# Mutating a nanobody against a DUF3263 domain-containing protein

The target is a DUF3263 domain-containing protein from Actinomycetes.

Target sequence: MPCQDELSAEERAILEVETSWWTIAATKERAIEQRLGISTTRYYLLLSQLLDDERAWHYDPPLIGRLRDLRDQRLAERGSTVFPENSHIR

Starting nanobody, numbered sequentially along the chain: QVQLQESGGGLVQAGGSLRLSCAASGTTVSRYVMGWYRQAPGKEREFVATINWEGETRYADSVKGRFTISRDNAKNTVYLQMNSLKPEDTAVYYCAVFRLVLGPETYWGQGTQVTVSS

Folding the sequences together gives this model.
């Protein structure tokens, strides 16, 4: 098995949380803290970057494919919903 | 709009059984982690069971072997079969969906009361 060390340990841990967070803690937020020790804001920023990163795709194609589909669905749902007064939530 | 409606709670004697249902709208139960949680008076909400998009399940130790989480994708509904009920299972039971891709998006139902008498 070739070693693909292009993903950092933190990036690999983010992907582990995405596949198994319910085995780590009762909520995802608690799992993020326990496994990574970072804020949820930073977690989702890093995850968003990983979803469009070819290194992550090659590391776990089924995971990245599923998460991209979910992201695209959620963005389409937000685009069809009018939120008053906050144009910065895209 | 995501809505979760729990049903099936009630009063039951110790040793009895109940099946809770969580009907979802505005989301697809098979695409996300779904879970059951419970909260007894004066206590924090605690984890009971989860089922993920592949059908893999996880249970709190206190309910293993007695409770079963399952899903009916055609009805967009998640279930909790509760057998061998004990008074310490008395709580409000909540269904949750974890739509946690773009940010922290957890949706909760309003809860259903389960009361187990001795």
């Amino acid at each position: 098995m070739p070693c693909q060390d292009e993903l950092s340990a933190e990036e690999r841990a983010i992907l582990e949380v995405e596949t198994s967070w319910w085995t780590i803690a009762a909520t995802k937020e608690r799992a993020i803290e326990q496994r990574l020790g970072i804020s949820t804001t930073r977690y989702y920023l890093l995850l968003s970057q990983l979803l469009d990163d070819e290194r992550a795709w090659h590391y776990d194609p089924p995971l990245i494919g599923r998460l991209r589909d979910l992201r695209d669905q959620r963005l389409a749902e937000r685009g069809s919903t009018v939120f008053p007064e906050n144009s910065h939530i895209r | 709009q995501v809505q979760l409606q729990e049903s099936g709670g009630g009063l039951v004697q110790a040793g009895g059984s109940l099946r809770l249902s969580c009907a979802a709208s505005g989301t697809t139960v098979s695409r996300y982690v779904m879970g059951w949680y419970r909260q007894a008076p004066g206590k924090e909400r605690e984890f009971v069971a989860t089922i993920n998009w592949e059908g893999e399940t996880r249970y709190a130790d206190s309910v293993k072997g007695r409770f079963t989480i399952s899903r009916d994708n055609a009805k967009n509904t998640v279930y909790l079969q509760m057998n061998s009920l004990k008074p310490e299972d008395t709580a409000v039971y909540y269904c949750a969906v974890f739509r946690l891709v773009l940010g922290p998006e957890t949706y909760w139902g309003q809860g259903t009361q389960v009361t187990v008498s001795s």

All structures and binding effects described here are computed estimates that have not been tested by experiment.

## R58E, R99A and V101P

The starting nanobody is our first template, the design against which a mutant is compared. Its CDR2 residue R58 hydrogen-bonds to the backbone of target W22. In CDR3, R99 forms a salt bridge with target E77, and V101 rests against target L70 and R71.

Together, these mutations are predicted to weaken binding greatly. No reliable bound structure emerges, so the template stays. Losing the salt bridge or constraining the loop with proline could each contribute.

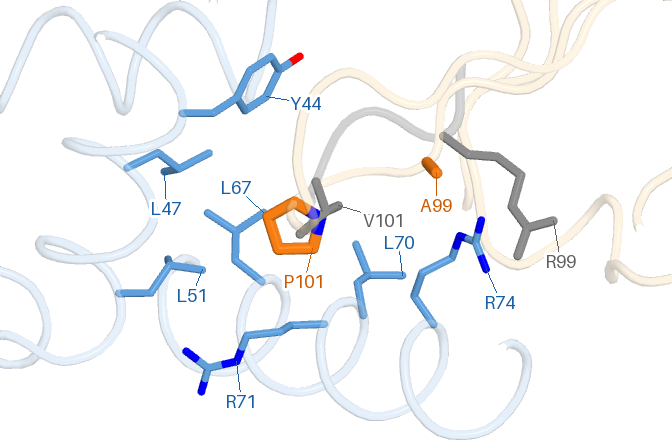
V101P and R99A near target Y44, L70, R71 and R74, with old side chains gray, new ones orange and target residues blue. In every panel, a dashed line is a polar contact in that particular model; the text follows the consensus of the predictions, so the two can differ.

## V33I, L100V and P104F

V33 in CDR1 lies against target W21 and W22. In CDR3, L100 contacts target K28 and makes a backbone hydrogen bond to it, while P104 leans on target Y44.

Predicted affinity decreases sharply, and the mutant cannot be placed with confidence. All three positions stay hydrophobic, which suggests that shape matters here, though no single mutation can be blamed.

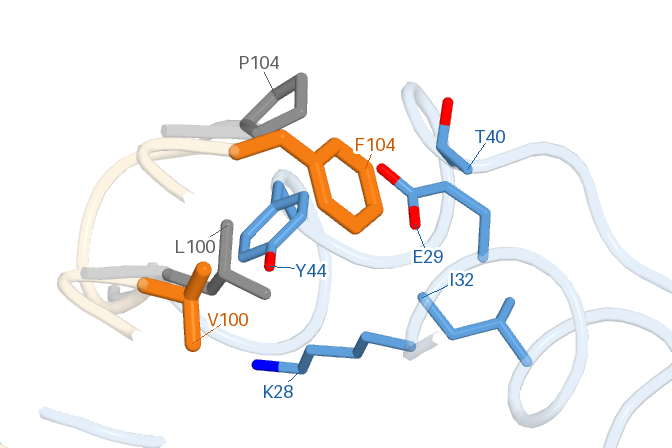
P104F and L100V with target K28, E29, T40 and Y44.

## Y32L

This mutation replaces a CDR1 tyrosine that sits against target L70.

The predicted effect is negative, and the binding geometry becomes uncertain. Leucine may be a poor substitute for the broad ring, or the loop may need tyrosine's hydroxyl. Y32 stays.

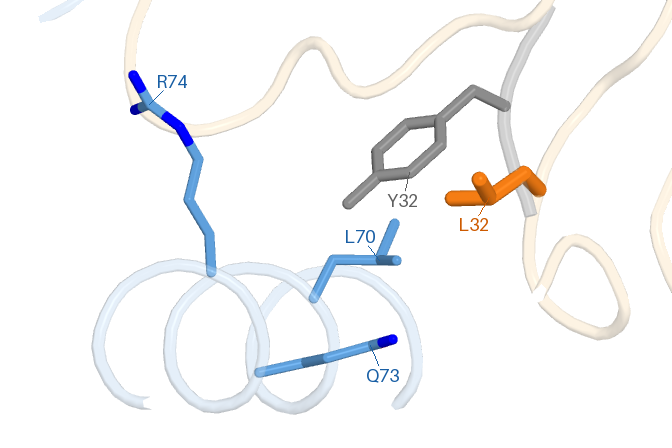
Y32L beside target L70, Q73 and R74.

## R58N and G103Y

Besides its hydrogen bond, R58 lies along target W22 and T23. G103 in CDR3 only grazes target Y44.

This mutant is superior by the score and becomes the template. N58 makes little contact, but Y103 hydrogen-bonds to target R74 and rests against R78. Nanobody R99 also gains a backbone hydrogen bond to target R74. Aromatic rings pair well with arginine, so Y103 is a plausible source of the gain, although it is not tested alone.

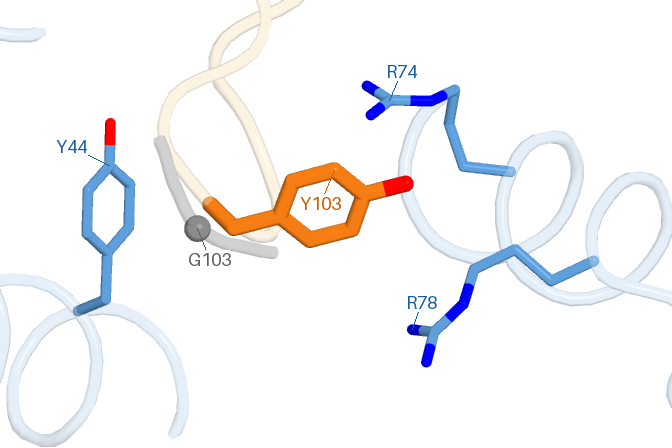
G103Y among target Y44, R74 and R78.

## R31Y and L100I

R31 in CDR1 touches target L70, hydrogen-bonds to Q73 and makes a backbone hydrogen bond with R66. In this template, L100 contacts both W21 and K28 of the target.

The pair has a strongly negative predicted effect, yields no dependable complex and is dropped. Isoleucine branches close to the backbone, as valine does, and might disturb the hydrogen bond to target K28. The ring at 31 could equally be responsible.

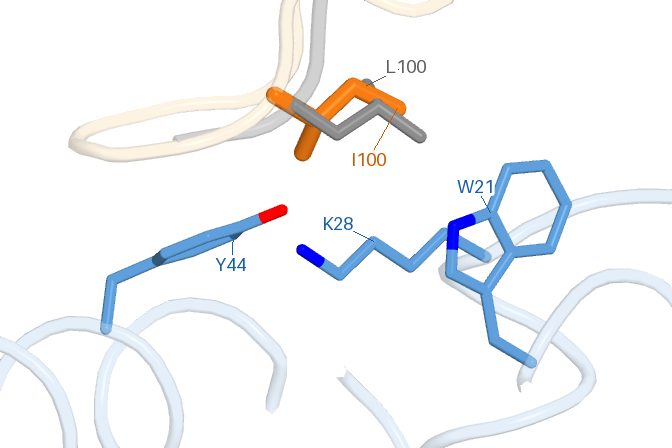
L100I near target W21, K28 and Y44.

## E54R

E54 in CDR2 has no consistent contact with the target, and this mutation reverses its charge.

The mutant is far inferior by the score, with no trustworthy binding mode, so the template keeps E54. The contacts do not explain this result.

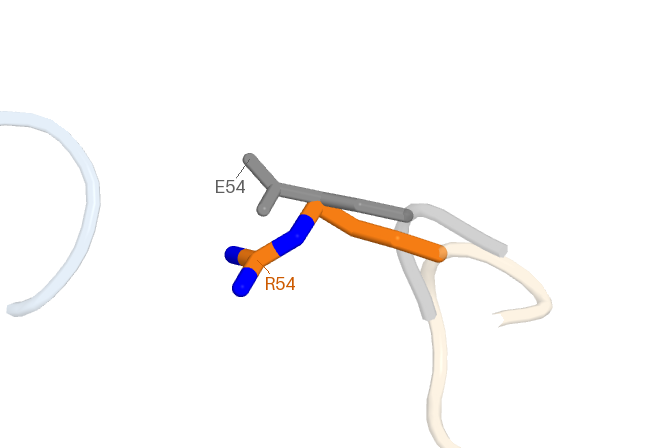
E54R, with no target residue near enough to be drawn.

## Y32F and L100Y

Y32, which rests on target L70, loses its hydroxyl. L100, beside target W21 and K28, becomes aromatic.

Binding is predicted to weaken markedly, and the nanobody's placement is unresolved. A ring may be too bulky at 100, or the hydroxyl at 32 may matter. Neither mutation is kept.

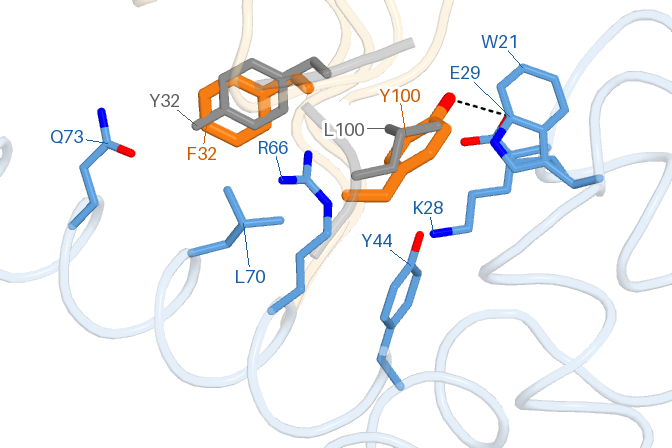
L100Y and Y32F with target W21, K28, Y44 and L70.

## F98R, R99K and L102F

All three sit in CDR3. F98 lies against target W21, R99 engages target R74 and E77, and L102 fits against target R71, R74 and L75.

Predicted affinity falls steeply, and without a credible complex the template stands. Putting a charge in place of F98's ring may be costly, but the shorter lysine and the larger side chain at 102 are also candidates.

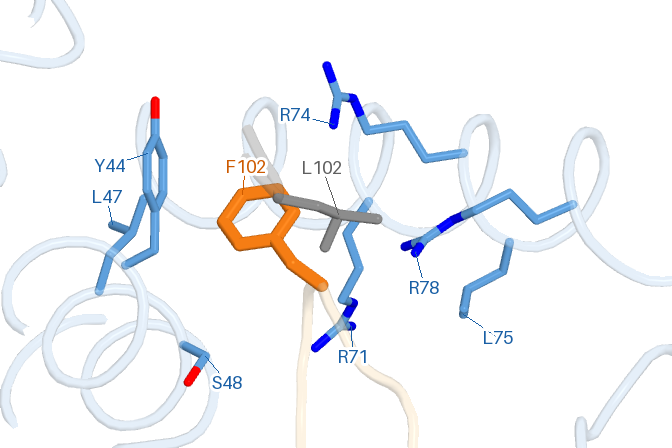
L102F near target R71, R74, L75 and R78.

## L100F and L102A

The nanobody's L100, next to target W21 and K28, grows. Its L102, against target R71, R74 and L75, shrinks to a methyl side chain.

The predicted effect is very negative, and the mutant is set aside with its binding mode uncertain. Crowding at 100 and lost packing at 102 are both reasonable explanations.

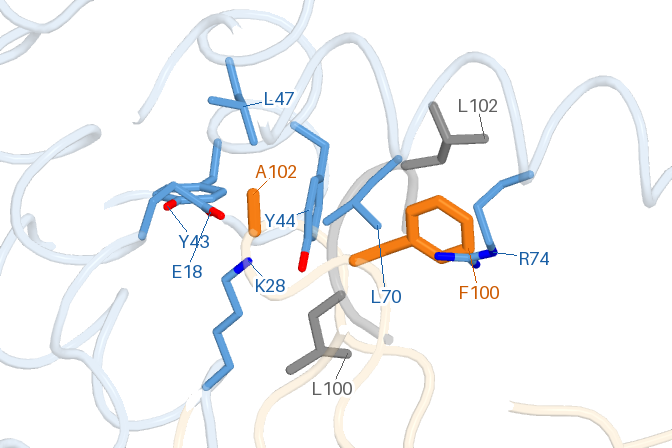
L100F and L102A laid onto the template's pose, with target K28, Y44, L70 and R74.

## W53F and F98M

W53 in CDR2 contacts target W22 and R66, while F98 meets target W21.

By the score this mutant is much inferior, and it finds no convincing position on the target. Both mutations reduce the aromatic surface facing the target's tryptophans, which may explain the loss. Both original rings stay.

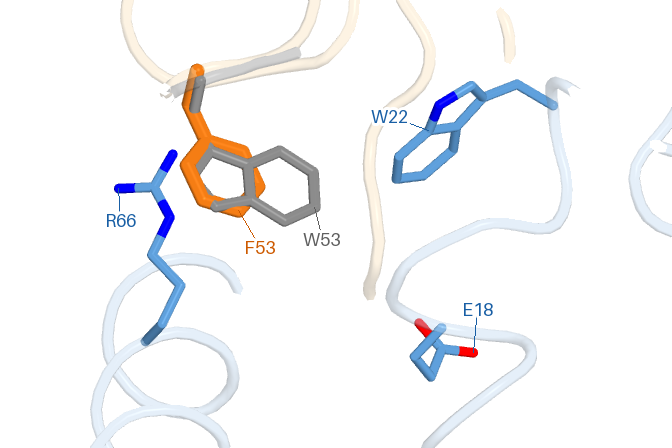
W53F beside target E18, W22 and R66.

## T50S, E54R and L100D

T50 in CDR2 touches target W22, and E54 has no regular partner. L100 lies against target W21 and K28.

Predicted affinity increases, making this the new template. S50 only brushes target W22, and R54 just reaches T19 and W22. D100 gives up target W21 but keeps the contact and backbone hydrogen bond with K28. A short, acidic side chain may suit the lysine's surroundings, although no salt bridge appears and the credit cannot be assigned. E54R scores poorly alone, so its effect is either outweighed here or dependent on context.

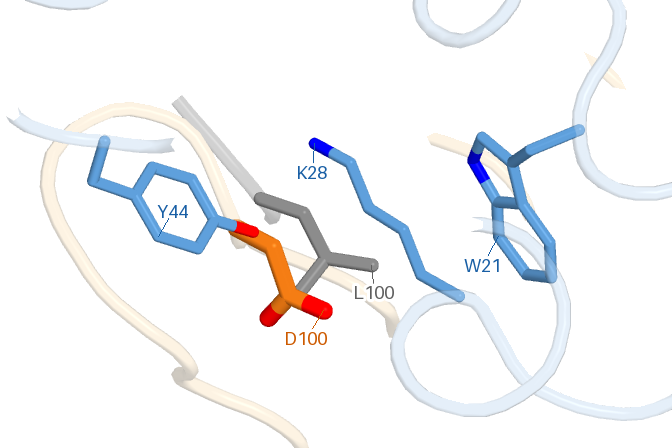
L100D with target W21, K28 and Y44.

## E105M

E105 in CDR3 forms a salt bridge with target R74.

Swapping it for methionine is predicted to weaken binding substantially. M105 still touches target R74, and nanobody D100 gains contact with target Y44, but the charge pair is gone. Because this is a single mutation, it gives fairly direct evidence that packing does not replace the salt bridge. E105 is retained.

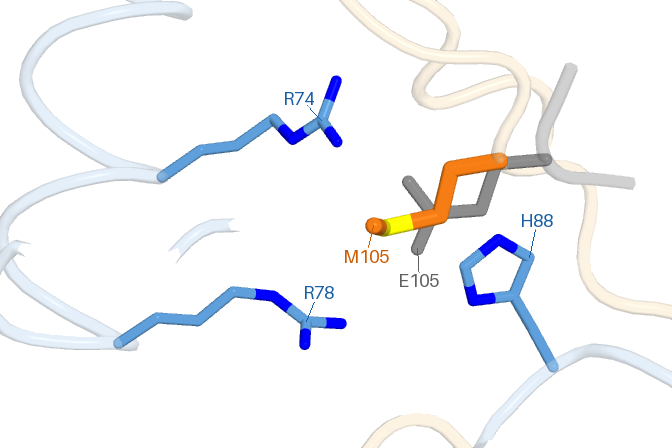
E105M near target R74, R78 and H88.

## F98M, R99P and L102R

F98 contacts target W21, and L102 contacts target R71 and R74. R99 pairs with target E77 and makes a backbone hydrogen bond to R74.

The predicted effect is heavily negative, and no reliable complex results. Proline removes the charge at 99 and restricts the backbone, while R102 brings positive charge toward the target's arginines. Either could add to the cost of losing F98's ring. The template is unchanged.

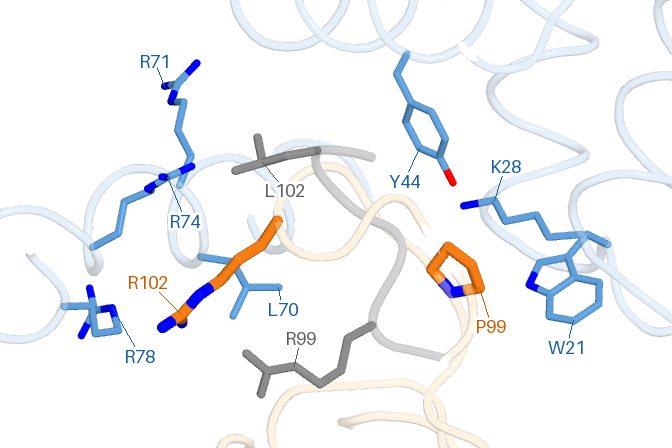
L102R and R99P among target Y44, L70, R71 and R74.

## R31L

R31 still touches target L70, with hydrogen bonds to Q73 and, through the backbone, R66.

Leucine here is predicted to strengthen binding and enters the template. L31 loses the bond to target Q73 but keeps the other interactions, and neighboring nanobody Y32 now rests against target R74. Leucine probably suits the hydrophobic L70, and it removes a positive charge near an arginine-rich helix.

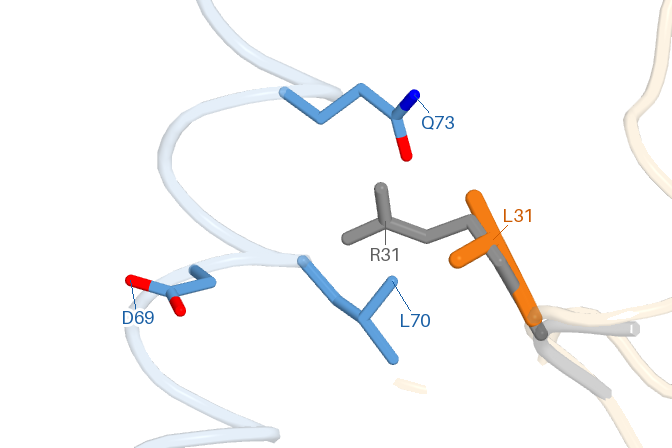
R31L beside target D69, L70 and Q73.

## N52W and D100A

N52 in CDR2 lies against target W22. D100 contacts target K28 and makes the backbone hydrogen bond to it.

Predicted affinity decreases greatly, and the pair is dropped. W52 still touches target W22, while A100 keeps the backbone bond and shifts its packing to target Y44. Farther away, nanobody Y32 loses both its packing and a hydrogen bond with target R74. The bulky tryptophan may shift the nanobody, or position 100 may need a polar group.

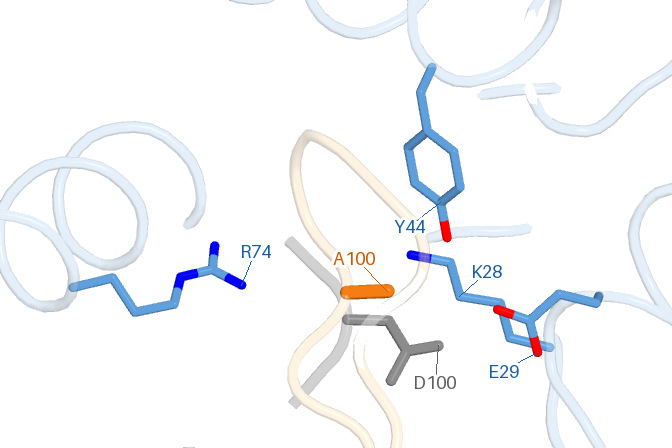
D100A with target K28, E29, Y44 and R74.

## D100S and Y103W

D100 sits against target K28, and in this template Y103 contacts target R90.

The predicted effect is positive, and both mutations join the template. S100 preserves the backbone hydrogen bond to target K28 and touches Y44, so an acid is evidently not essential here. W103 lies against target R74 and R78, although nanobody Y32 no longer packs against R74. The larger ring may cover the arginines better, but the two mutations are not separated.

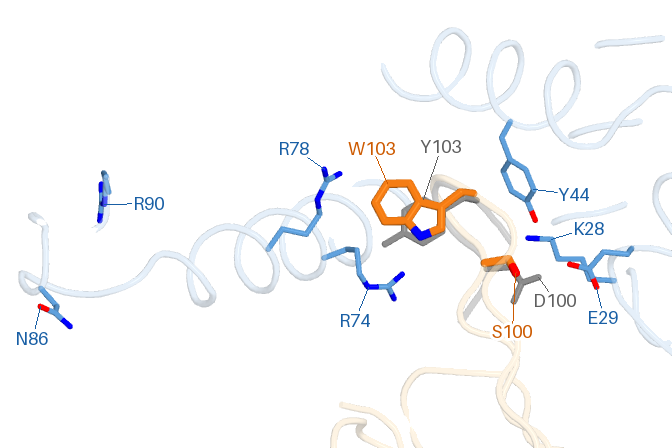
D100S and Y103W with target K28, Y44, R74, R78 and R90.

## The final design

The best design carries R31L, T50S, E54R, R58N, D100S (originally L100) and Y103W (originally G103). It is far superior to the start by the score, and its interface is predicted with confidence.

Final sequence: QVQLQESGGGLVQAGGSLRLSCAASGTTVSLYVMGWYRQAPGKEREFVASINWRGETNYADSVKGRFTISRDNAKNTVYLQMNSLKPEDTAVYYCAVFRSVLWPETYWGQGTQVTVSS

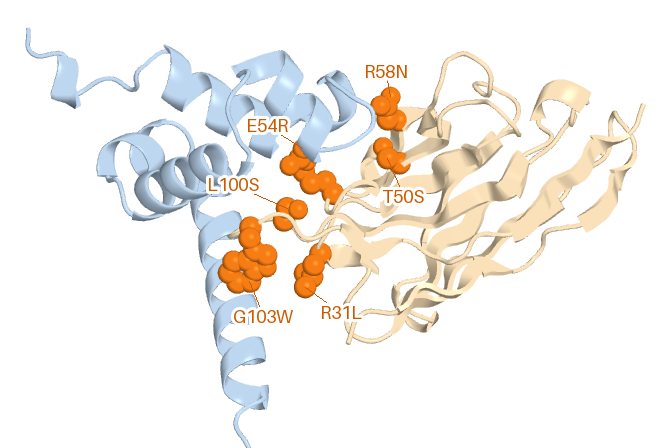
The whole complex, with the target pale blue, the nanobody pale orange and side chains that differ from the start as orange spheres.

## What this target wants

Along the target's arginine-rich helix, the predictions favor an acid at nanobody position 105 for target R74, and leucine at 31 and tyrosine at 32 for target L70. These preferences rest on single mutations. Combined mutants also support a large aromatic at 103 against target R74 and R78. Nanobody R99 supplies the salt bridge to target E77, while V101 and L102 provide hydrophobic packing around target R71.

The target's W21 and W22 are covered by nanobody V33, N52, W53 and F98, and nanobody N58 hydrogen-bonds to W22's backbone in the final model. Framework Y37 and F47 meet target A26, and nanobody P104 meets target Y44. At nanobody position 100, the predictions lean toward a small polar residue that preserves the backbone hydrogen bond to target K28.

The clearest changes to avoid are removing the charge at 105 and replacing Y32 with leucine. Bulky or beta-branched residues at 100, new prolines in CDR3 and substitutions at 53, 98 or 102 also accompany predicted losses, but only in combinations, so those warnings are less certain.